Designing a minibinder against a tetratricopeptide repeat-containing protein

The binder covered a broad, mostly helical surface of its target, a tetratricopeptide repeat-containing protein. That surface mixed aromatic side chains, flat stretches rich in glycine and alanine, and a few charged groups and loops.

Target sequence: MKHLIIIATLIVSGLVNAQTSYEKGMEKAFDFWRSNNPTEASNLFERIAAAETDNWLPPYYAAQINVLYSFGEQDEEKLSAQLKKAQDLINDATAISKENPEILVLQALLHTAWVAYDGATYGMTLSGKVVELYAKAAKLAPNNPRVVFCKAEWDMGGAKYFGQDTTPFCKDIERAIELFANFKPETPFHPNWGKERAEQVLATCKQ

Starting binder, a minibinder of 78 residues: DDDDDDDDDDDKSFSFYLAFYPMFPLLLILKKLKKNGDDDDSDDTKKIRKKVKKLEKFLKDFRSSMAKRSESFVNDPQ

The two are predicted to dock like this:
């Protein structure tokens, strides 16, 4: 009787402390990012990932930062290092949560970064993979606003290059904005980004 | 197996892949020429260089547009 009560008390206390440490770490990482310290945010997400080995969110966000800031990176060695690191982190997240639409979108964005940087080397191979990734994500989660928006942004880029009508993709972005308005994250730190960027992109459709 | 057509109305779908498919061999050739320092001034080579430069400029502008995403993430990173 006494040994079972002591063990149960220790288990409950340990669970509460683990959730508090994870939650505090994630909030601090997002605070670094909001304070325009993306490198510190990414480093903290990686440290959380090492402690939370069954959670896809820390490696996902560390990868997201590396992909996102690669688009503005001018140093070729730093850019290549960012994208290679992002791929390792996406592989970690994917191993934890297979066929996750959020991770599929991020993988497509990573390939997009390579294509936009060096279309001669990566354009044909990785553009095909982007199409496949968005098709798979759309099948798994047809009403996910990030899936709808990021696919439409990619398709609109192609239409603009060929001088084709962008109206169908602008309508997809309008639908994505409605989906953003109704999206309810399943967990406290589930991805919820994209609405502000979708609104910016939609504004260019009116021009 | 003769399951005929079901795919004629995918006209809403368009892909960056098509931007690279007809140009991919030419891009590889011009990348090799630039690396080796060879420069052929023929009219056909000049036309190819102009087409490749158009695609490279488009991708640079597209990359710059994607870079603007970082600004929205500072405001709402989750």
């Amino acid at each position: 009787m006494k040994h079972l009560i002591i063990i149960a008390t220790l288990i409950v206390s340990g669970l509460v402390n683990a959730q508090t440490s994870y939650e505090k770490g994630m909030e601090k990482a997002f605070d670094f990012w909001r304070s325009n310290n993306p490198t510190e945010a990414s480093n903290l997400f990686e440290r959380i990932a090492a402690a939370e080995t069954d959670n896809w969110l820390p490696p996902y966000y560390a990868a997201q930062i590396n992909v996102l800031y690669s688009f503005g990176e001018q140093d070729e060695e730093k850019l290549s290092a960012q994208l290679k690191k992002a791929q390792d982190l996406i592989n970690d997240a994917t191993a934890i949560s297979k066929e996750n639409p959020e991770i599929l979108v991020l993988q497509a964005l990573l390939h997009t970064a390579w294509v936009a940087y060096d279309g001669a080397t990566y354009g044909m191979t990785l553009s095909g993979k982007v199409v496949e990734l968005y098709a798979k994500a759309a099948k798994l989660a047809p009403n996910n606003p990030r899936v709808v928006f990021c696919k439409a942004e990619w398709d609109m880029g192609g239409a603009k290059y060929f001088g084709q009508d962008t109206t169908p993709f602008c309508k997809d972005i309008e639908r994505a904005i409605e989906l953003f308005a109704n999206f309810k994250p399943e967990t406290p730190f589930h991805p919820n980004w994209g609405k502000e960027r979708a609104e910016q992109v939609l504004a260019t459709c009116k021009q | 197996d003769d399951d005929d057509d079901d795919d004629d109305d995918d006209d809403k779908s368009f892909s960056f892949y098509l931007a690279f498919y007809p140009m991919f061999p030419l891009l590889l050739i011009l990348k090799k020429l630039k690396k080796n320092g060879d420069d052929d001034d023929s009219d056909d080579t000049k036309k190819i260089r102009k087409k490749v430069k158009k695609l490279e400029k488009f991708l640079k502008d597209f990359r710059s547009s994607m870079a603007k995403r970082s600004e929205s993430f500072v405001n709402d990173p989750q």

All structures and binding effects described here were computed, and none was measured. Each round added mutations to the current lead, the best design up to that point, and was compared with it.

After F16Y+Q78V, the predicted affinity for the target was lower. At the binder's tip, Gln78 had formed hydrogen bonds with the target's Tyr61 and its loop from Pro188 to Trp193. Valine lacks a polar side chain, and only the backbone bond to Trp193 survived. Binder residue 16 also moved off the target's Trp154, so either mutation could have been responsible.

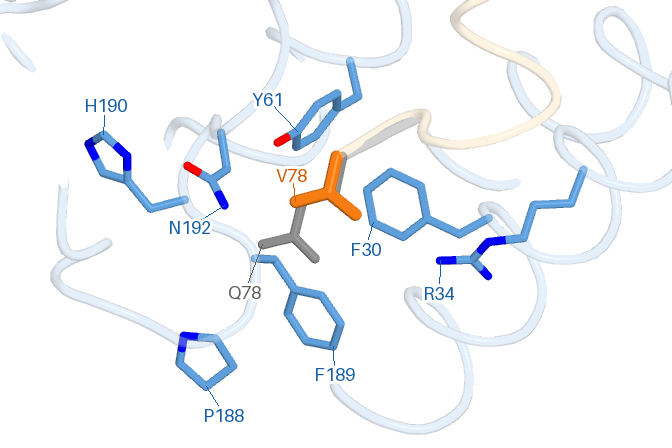
Q78V near the target's Tyr61, Pro188 and His190, with the old side chain gray, the new one orange and target residues blue. In every panel, a dashed line is a polar contact in that particular model; the description keeps to bonds found in a majority of the models.

When S15A+F20Q+L55A+R69K was introduced, predicted binding declined. The binder's Phe20 had covered the target's Val115, Gly119, Gly123 and Ser127, whereas polar glutamine found no lasting partner. Lys69 in the binder lost arginine's salt bridge to target Glu153. The whole binder also shifted, which blurred the individual effects.

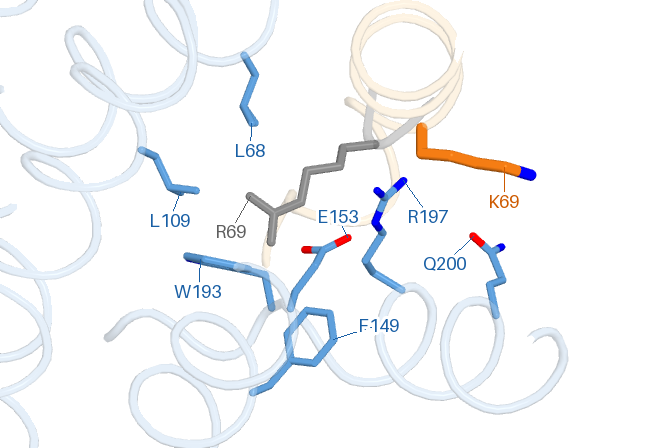
R69K near the target's Leu68, Glu153, Arg197 and Gln200.

After L27N+F73Y+P77K, the binder was expected to bind far more loosely. Its Leu27 had touched the target's Ala120, while its Phe73 and Pro77 had rested against target Trp33. All three replacements added polarity at largely nonpolar contacts, a plausible cost, but the variant could not be placed reliably enough to check.

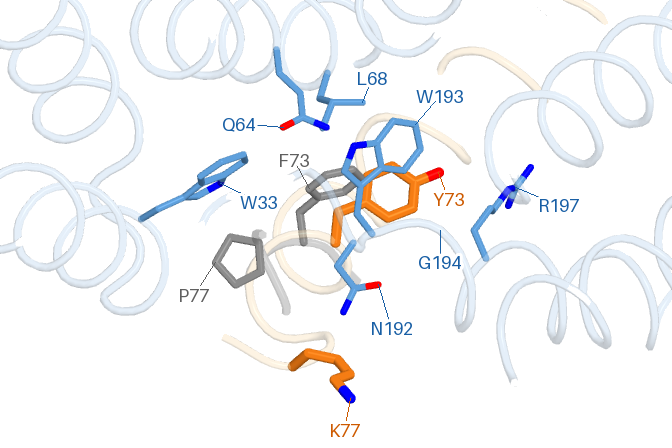
F73Y and P77K near the target's Trp33, Gln64, Leu68 and Trp193.

The F20I+K31Y+L55I+R69K variant was predicted to bind less strongly than the current lead. Tyrosine could not reproduce the salt bridge from binder Lys31 to target Asp118. The binding position was again uncertain, so the cause stayed unresolved.

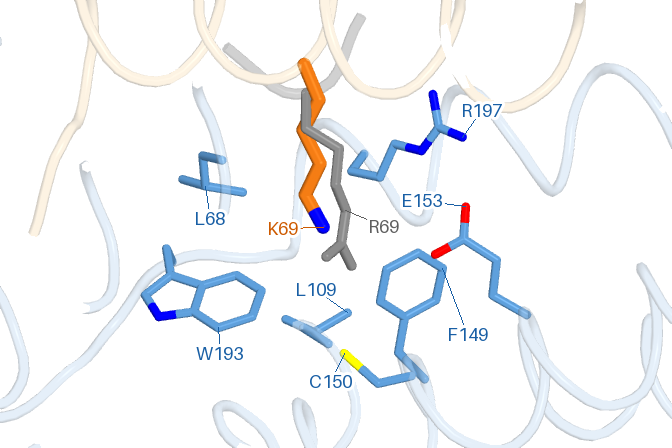
R69K near the target's Leu68, Glu153 and Arg197.

After F14N+R69W, the modelled binder held the target more tightly. Its Arg69, in the third helix, had paired with the target's Glu153 but also sat near the positive Arg197. Tryptophan gave up the salt bridge, removed that repulsion and lay against target Leu68, Trp193 and Arg197. This probably outweighed the contacts that binder residue 14 lost with target Ala159, Gln164 and Phe169. The variant became the current lead.

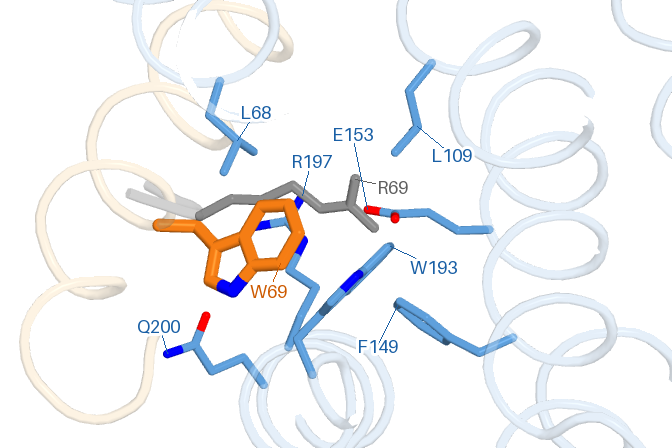
R69W among the target's Leu68, Glu153, Trp193 and Arg197.

After D11Y+F20V, the computed affinity was about the same. Binder residue 11 had no persistent contact in either form. The binder's Phe20 lay against target Phe162 in this lead, and valine kept that contact and added Tyr161, suggesting that a smaller hydrophobe could serve. The lead was unchanged.

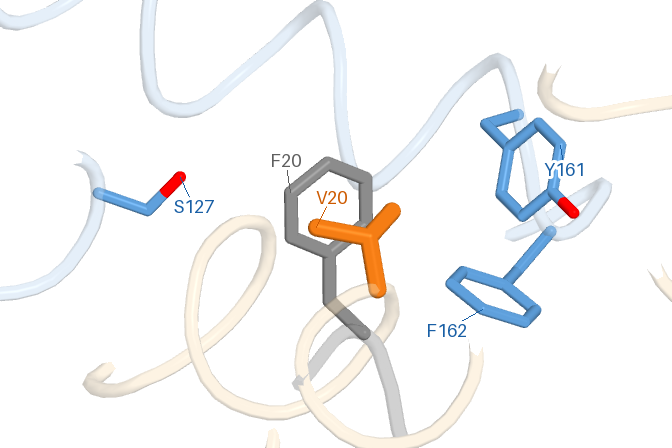
F20V near the target's Ser127, Tyr161 and Phe162.

With R63H+M66F+F73Y in the current lead, predicted binding declined. The binder's Arg63 had hydrogen-bonded to the target backbone at Ser70, Phe71 and Glu73, but the shorter histidine kept only the bond to Phe71. New contacts from binder Phe66 to target Leu109, and from binder Tyr73 to target Gln64, apparently did not compensate.

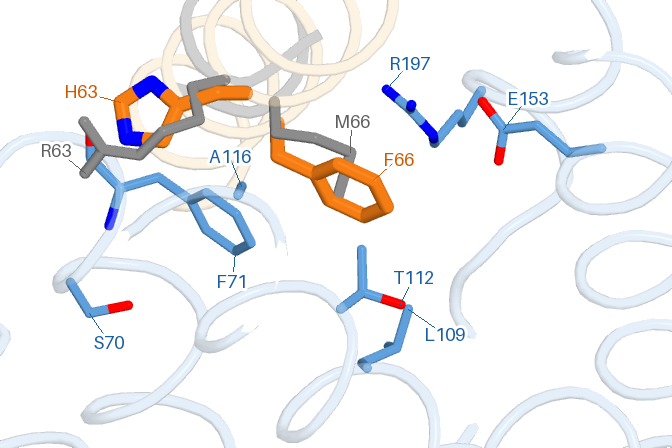
R63H and M66F near the target's Ser70, Phe71, Leu109 and Ala116.

After A19I+Y21F+R63G+P77L, the binder likely bound much more loosely. Glycine at binder position 63 abolished arginine's hydrogen bonds. The binder's Phe21 lacked the hydroxyl that had bonded to the backbone of target Gly128, and its Leu77 lost target Arg34. These losses may have added up, despite broader contact from binder Ile19.

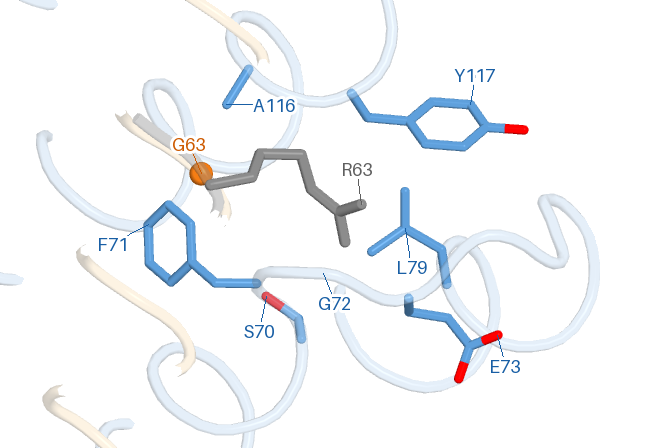
R63G near the target's Ser70, Phe71, Glu73 and Ala116.

The K54W+F58V variant was predicted to bind about as strongly as the current lead, and was not kept. The binder's Trp54 touched target Tyr161, as lysine had. Its Val58 lost phenylalanine's contacts with target Gly157 and Tyr161, so either these mattered little or tryptophan offset their loss.

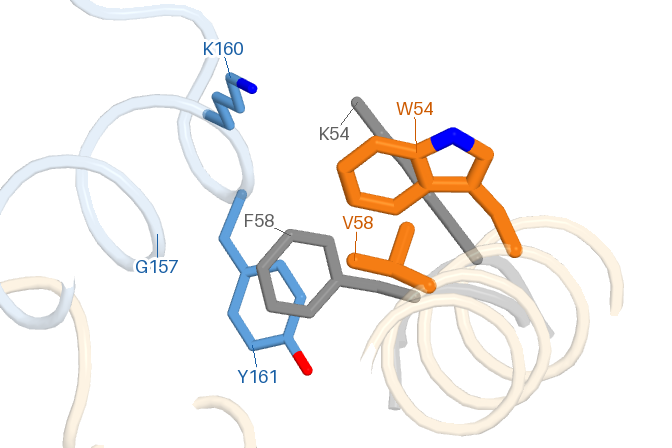
K54W and F58V near the target's Gly157, Lys160 and Tyr161.

After D10L+D11V+S15P+L55F, the modelled grip on the target was tighter. Binder positions 10, 11 and 15 had made no lasting contact. Now Leu10 reached the target's Ala135, Val11 met its Gly128, Val131 and Glu132, and Pro15 met its Asp155 and Phe169. The binder's Asn14 gained a hydrogen bond to target Asp155, and its Phe55 a backbone bond to target Tyr161. Replacing aspartates near an acidic target residue with nonpolar groups plausibly helped extend the interface. All four mutations were carried forward.

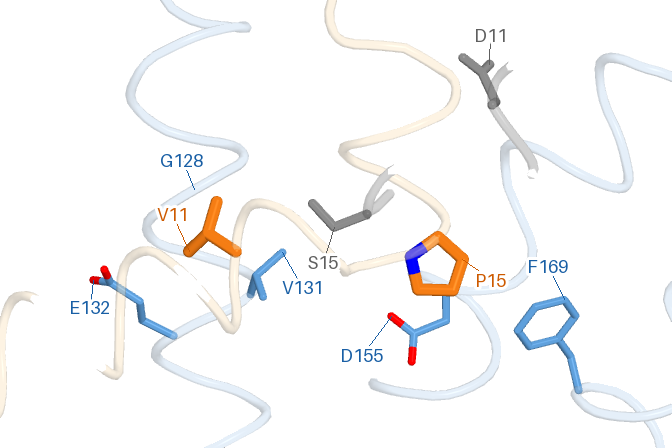
D11V and S15P near the target's Val131, Glu132, Asp155 and Phe169, with the old binder laid onto the new pose.

After F16M+A19V+P22Q, the predicted affinity was higher. In the binder's second helix, flexible Met16 kept the target's Trp154 and also covered Gly157 and Gly158, where the absence of side chains leaves room for close approach. Binder Val19 touched target Tyr161 and Phe162, and binder Gln22 reached Phe162. Removing a proline may also have steadied the helix. This variant became the current lead.

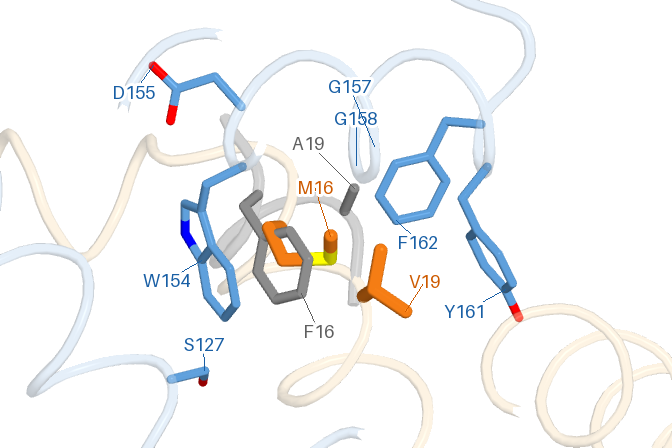
F16M and A19V near the target's Trp154, Gly158, Tyr161 and Phe162.

When L59M+M66F was introduced, predicted binding held steady. The binder's Met59 settled against target Val115 and Ala116, which leucine had only grazed, and its Phe66 added target Thr112 to Phe71. The extra contact brought no evident benefit, and the lead stood.

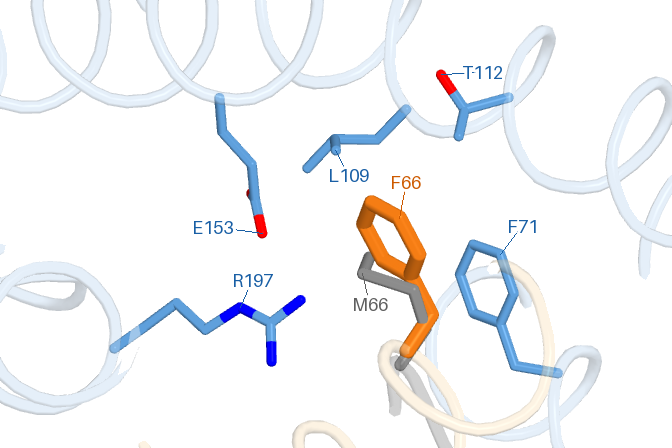
M66F near the target's Phe71, Leu109 and Thr112.

After F55D+F62L+A67L+F73L, the binder was expected to bind more loosely. Leucine at binder position 73 only brushed the target's Trp33, Leu68 and Trp193, where phenylalanine had fitted closely, and binder Leu62 lost target Thr112. The binder's Arg63, though unmutated, lost its usual backbone bonds. A hydrogen bond from binder Asp55 to target Tyr161 seemingly could not make up for the missing rings.

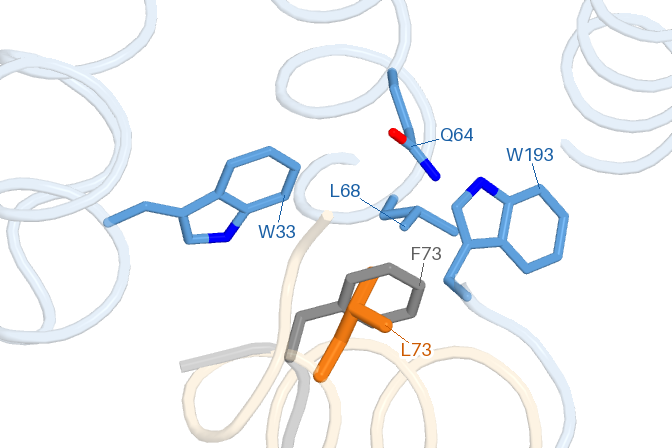
F73L among the target's Trp33, Gln64, Leu68 and Trp193.

The L59G+W69V variant bound less strongly than the current lead in the prediction. The binder's Val69 kept target Arg197 but lost Leu68 and Trp193, supporting the idea that this site suited a large ring. Glycine at binder position 59 removed little contact but may have destabilized the third helix.

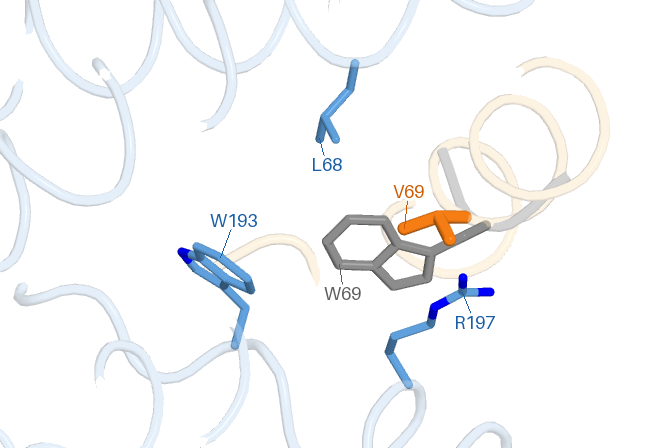
W69V near the target's Leu68, Trp193 and Arg197.

After N14Y+M16V+F20L+M23W, the modelled hold on the target was far looser. The binder's Tyr14 lost asparagine's hydrogen bonds to target Trp154 and Asp155, and its Val16 lost Trp154. Its Leu20 left target Val115, Gly123 and Ser127 for Phe162. The binder shifted as a whole, so no single cause stood out.

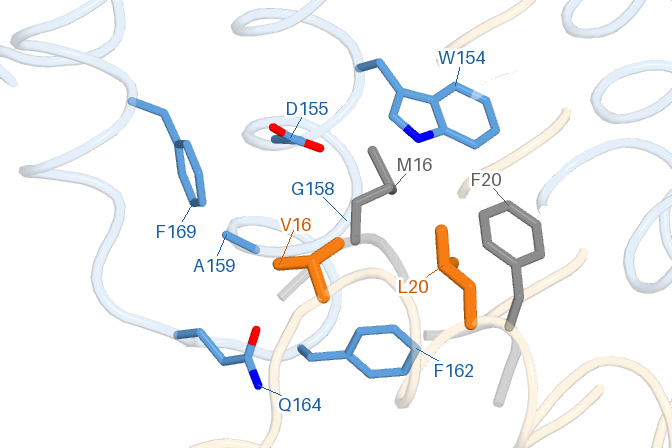
M16V and F20L near the target's Trp154, Gly158 and Phe162, with the old binder laid onto the new pose.

After Y17M+R63W+S65D+V74W, the computed affinity was lower. Binder residues 17 and 74 kept their partners. The binder's Trp63 spread widely around target Phe71 but made none of arginine's backbone hydrogen bonds, which probably mattered more than area. Its Asp65 gained a salt bridge to target Arg197 but also sat near the negative Glu153.

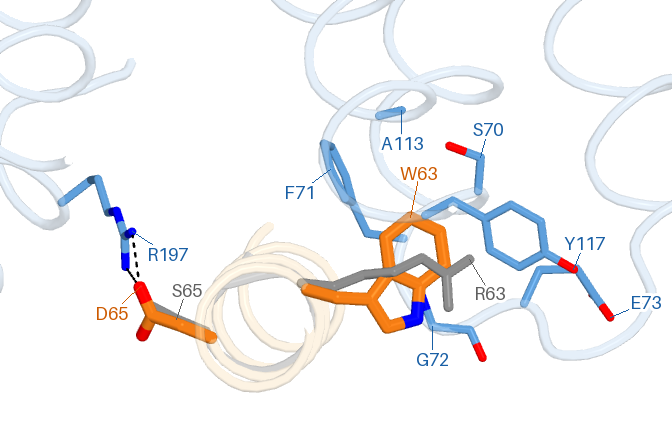
R63W and S65D near the target's Phe71, Glu73, Tyr117 and Arg197.

When P15V+M16L+L18W+F62Q was introduced, predicted binding declined sharply. The binder's Val15 only skimmed target Asp155 and Gly158, its Leu16 lost target Gly157, and its polar Gln62 left target Thr112 and Ala116. Binder Trp18 merely kept target Phe162. Both long helices thus lost nonpolar contact, which could explain the large drop.

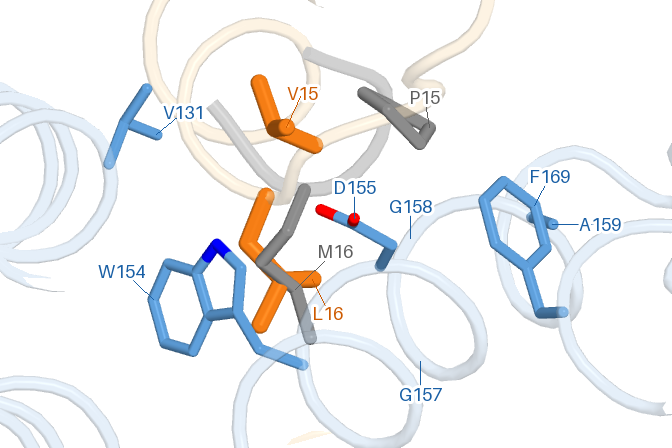
P15V and M16L near the target's Trp154, Asp155, Gly157 and Gly158.

The best design overall combined F14N+R69W, D10L+D11V+S15P+L55F and F16M+A19V+P22Q, and was predicted to bind far better than the start, with a confidently modelled interface.

Final binder: DDDDDDDDDLVKSNPMYLVFYQMFPLLLILKKLKKNGDDDDSDDTKKIRKKVKKFEKFLKDFRSSMAKWSESFVNDPQ

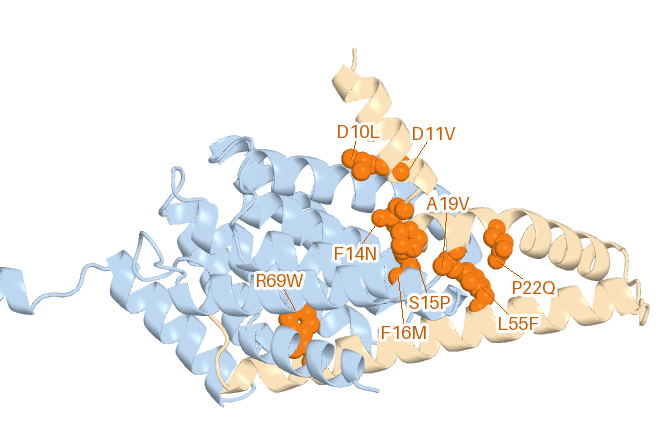
The final complex, with the target pale blue, the binder pale orange and side chains that differ from the start as orange spheres.

No mutation was tested alone, so the preferences drawn from these rounds remain inferences. In the binder's third helix and tail, the predictions favored Arg63 for bonding to the target backbone at Ser70, Phe71 and Glu73, and Gln78 for bonding to the target loop around His190. They favored the aromatic Trp69 and Phe73 against target Leu68 and Trp193, and Phe62 against target Thr112 and Ala116.

Nearer the binder's N-terminus, they favored nonpolar Val11 beside target Val131, Asn14 bonding to target Trp154 and Asp155, and compact Pro15 with flexible Met16 over target Gly158. Hydrophobes suited binder positions 19 and 20, with Val19 facing target Tyr161 and Phe162. The predictions argued against replacing binder Arg63, shrinking the rings at binder positions 62, 69 and 73, or putting glutamine at 20 or 62. Extra bulk at binder positions 54 and 66 brought no evident gain.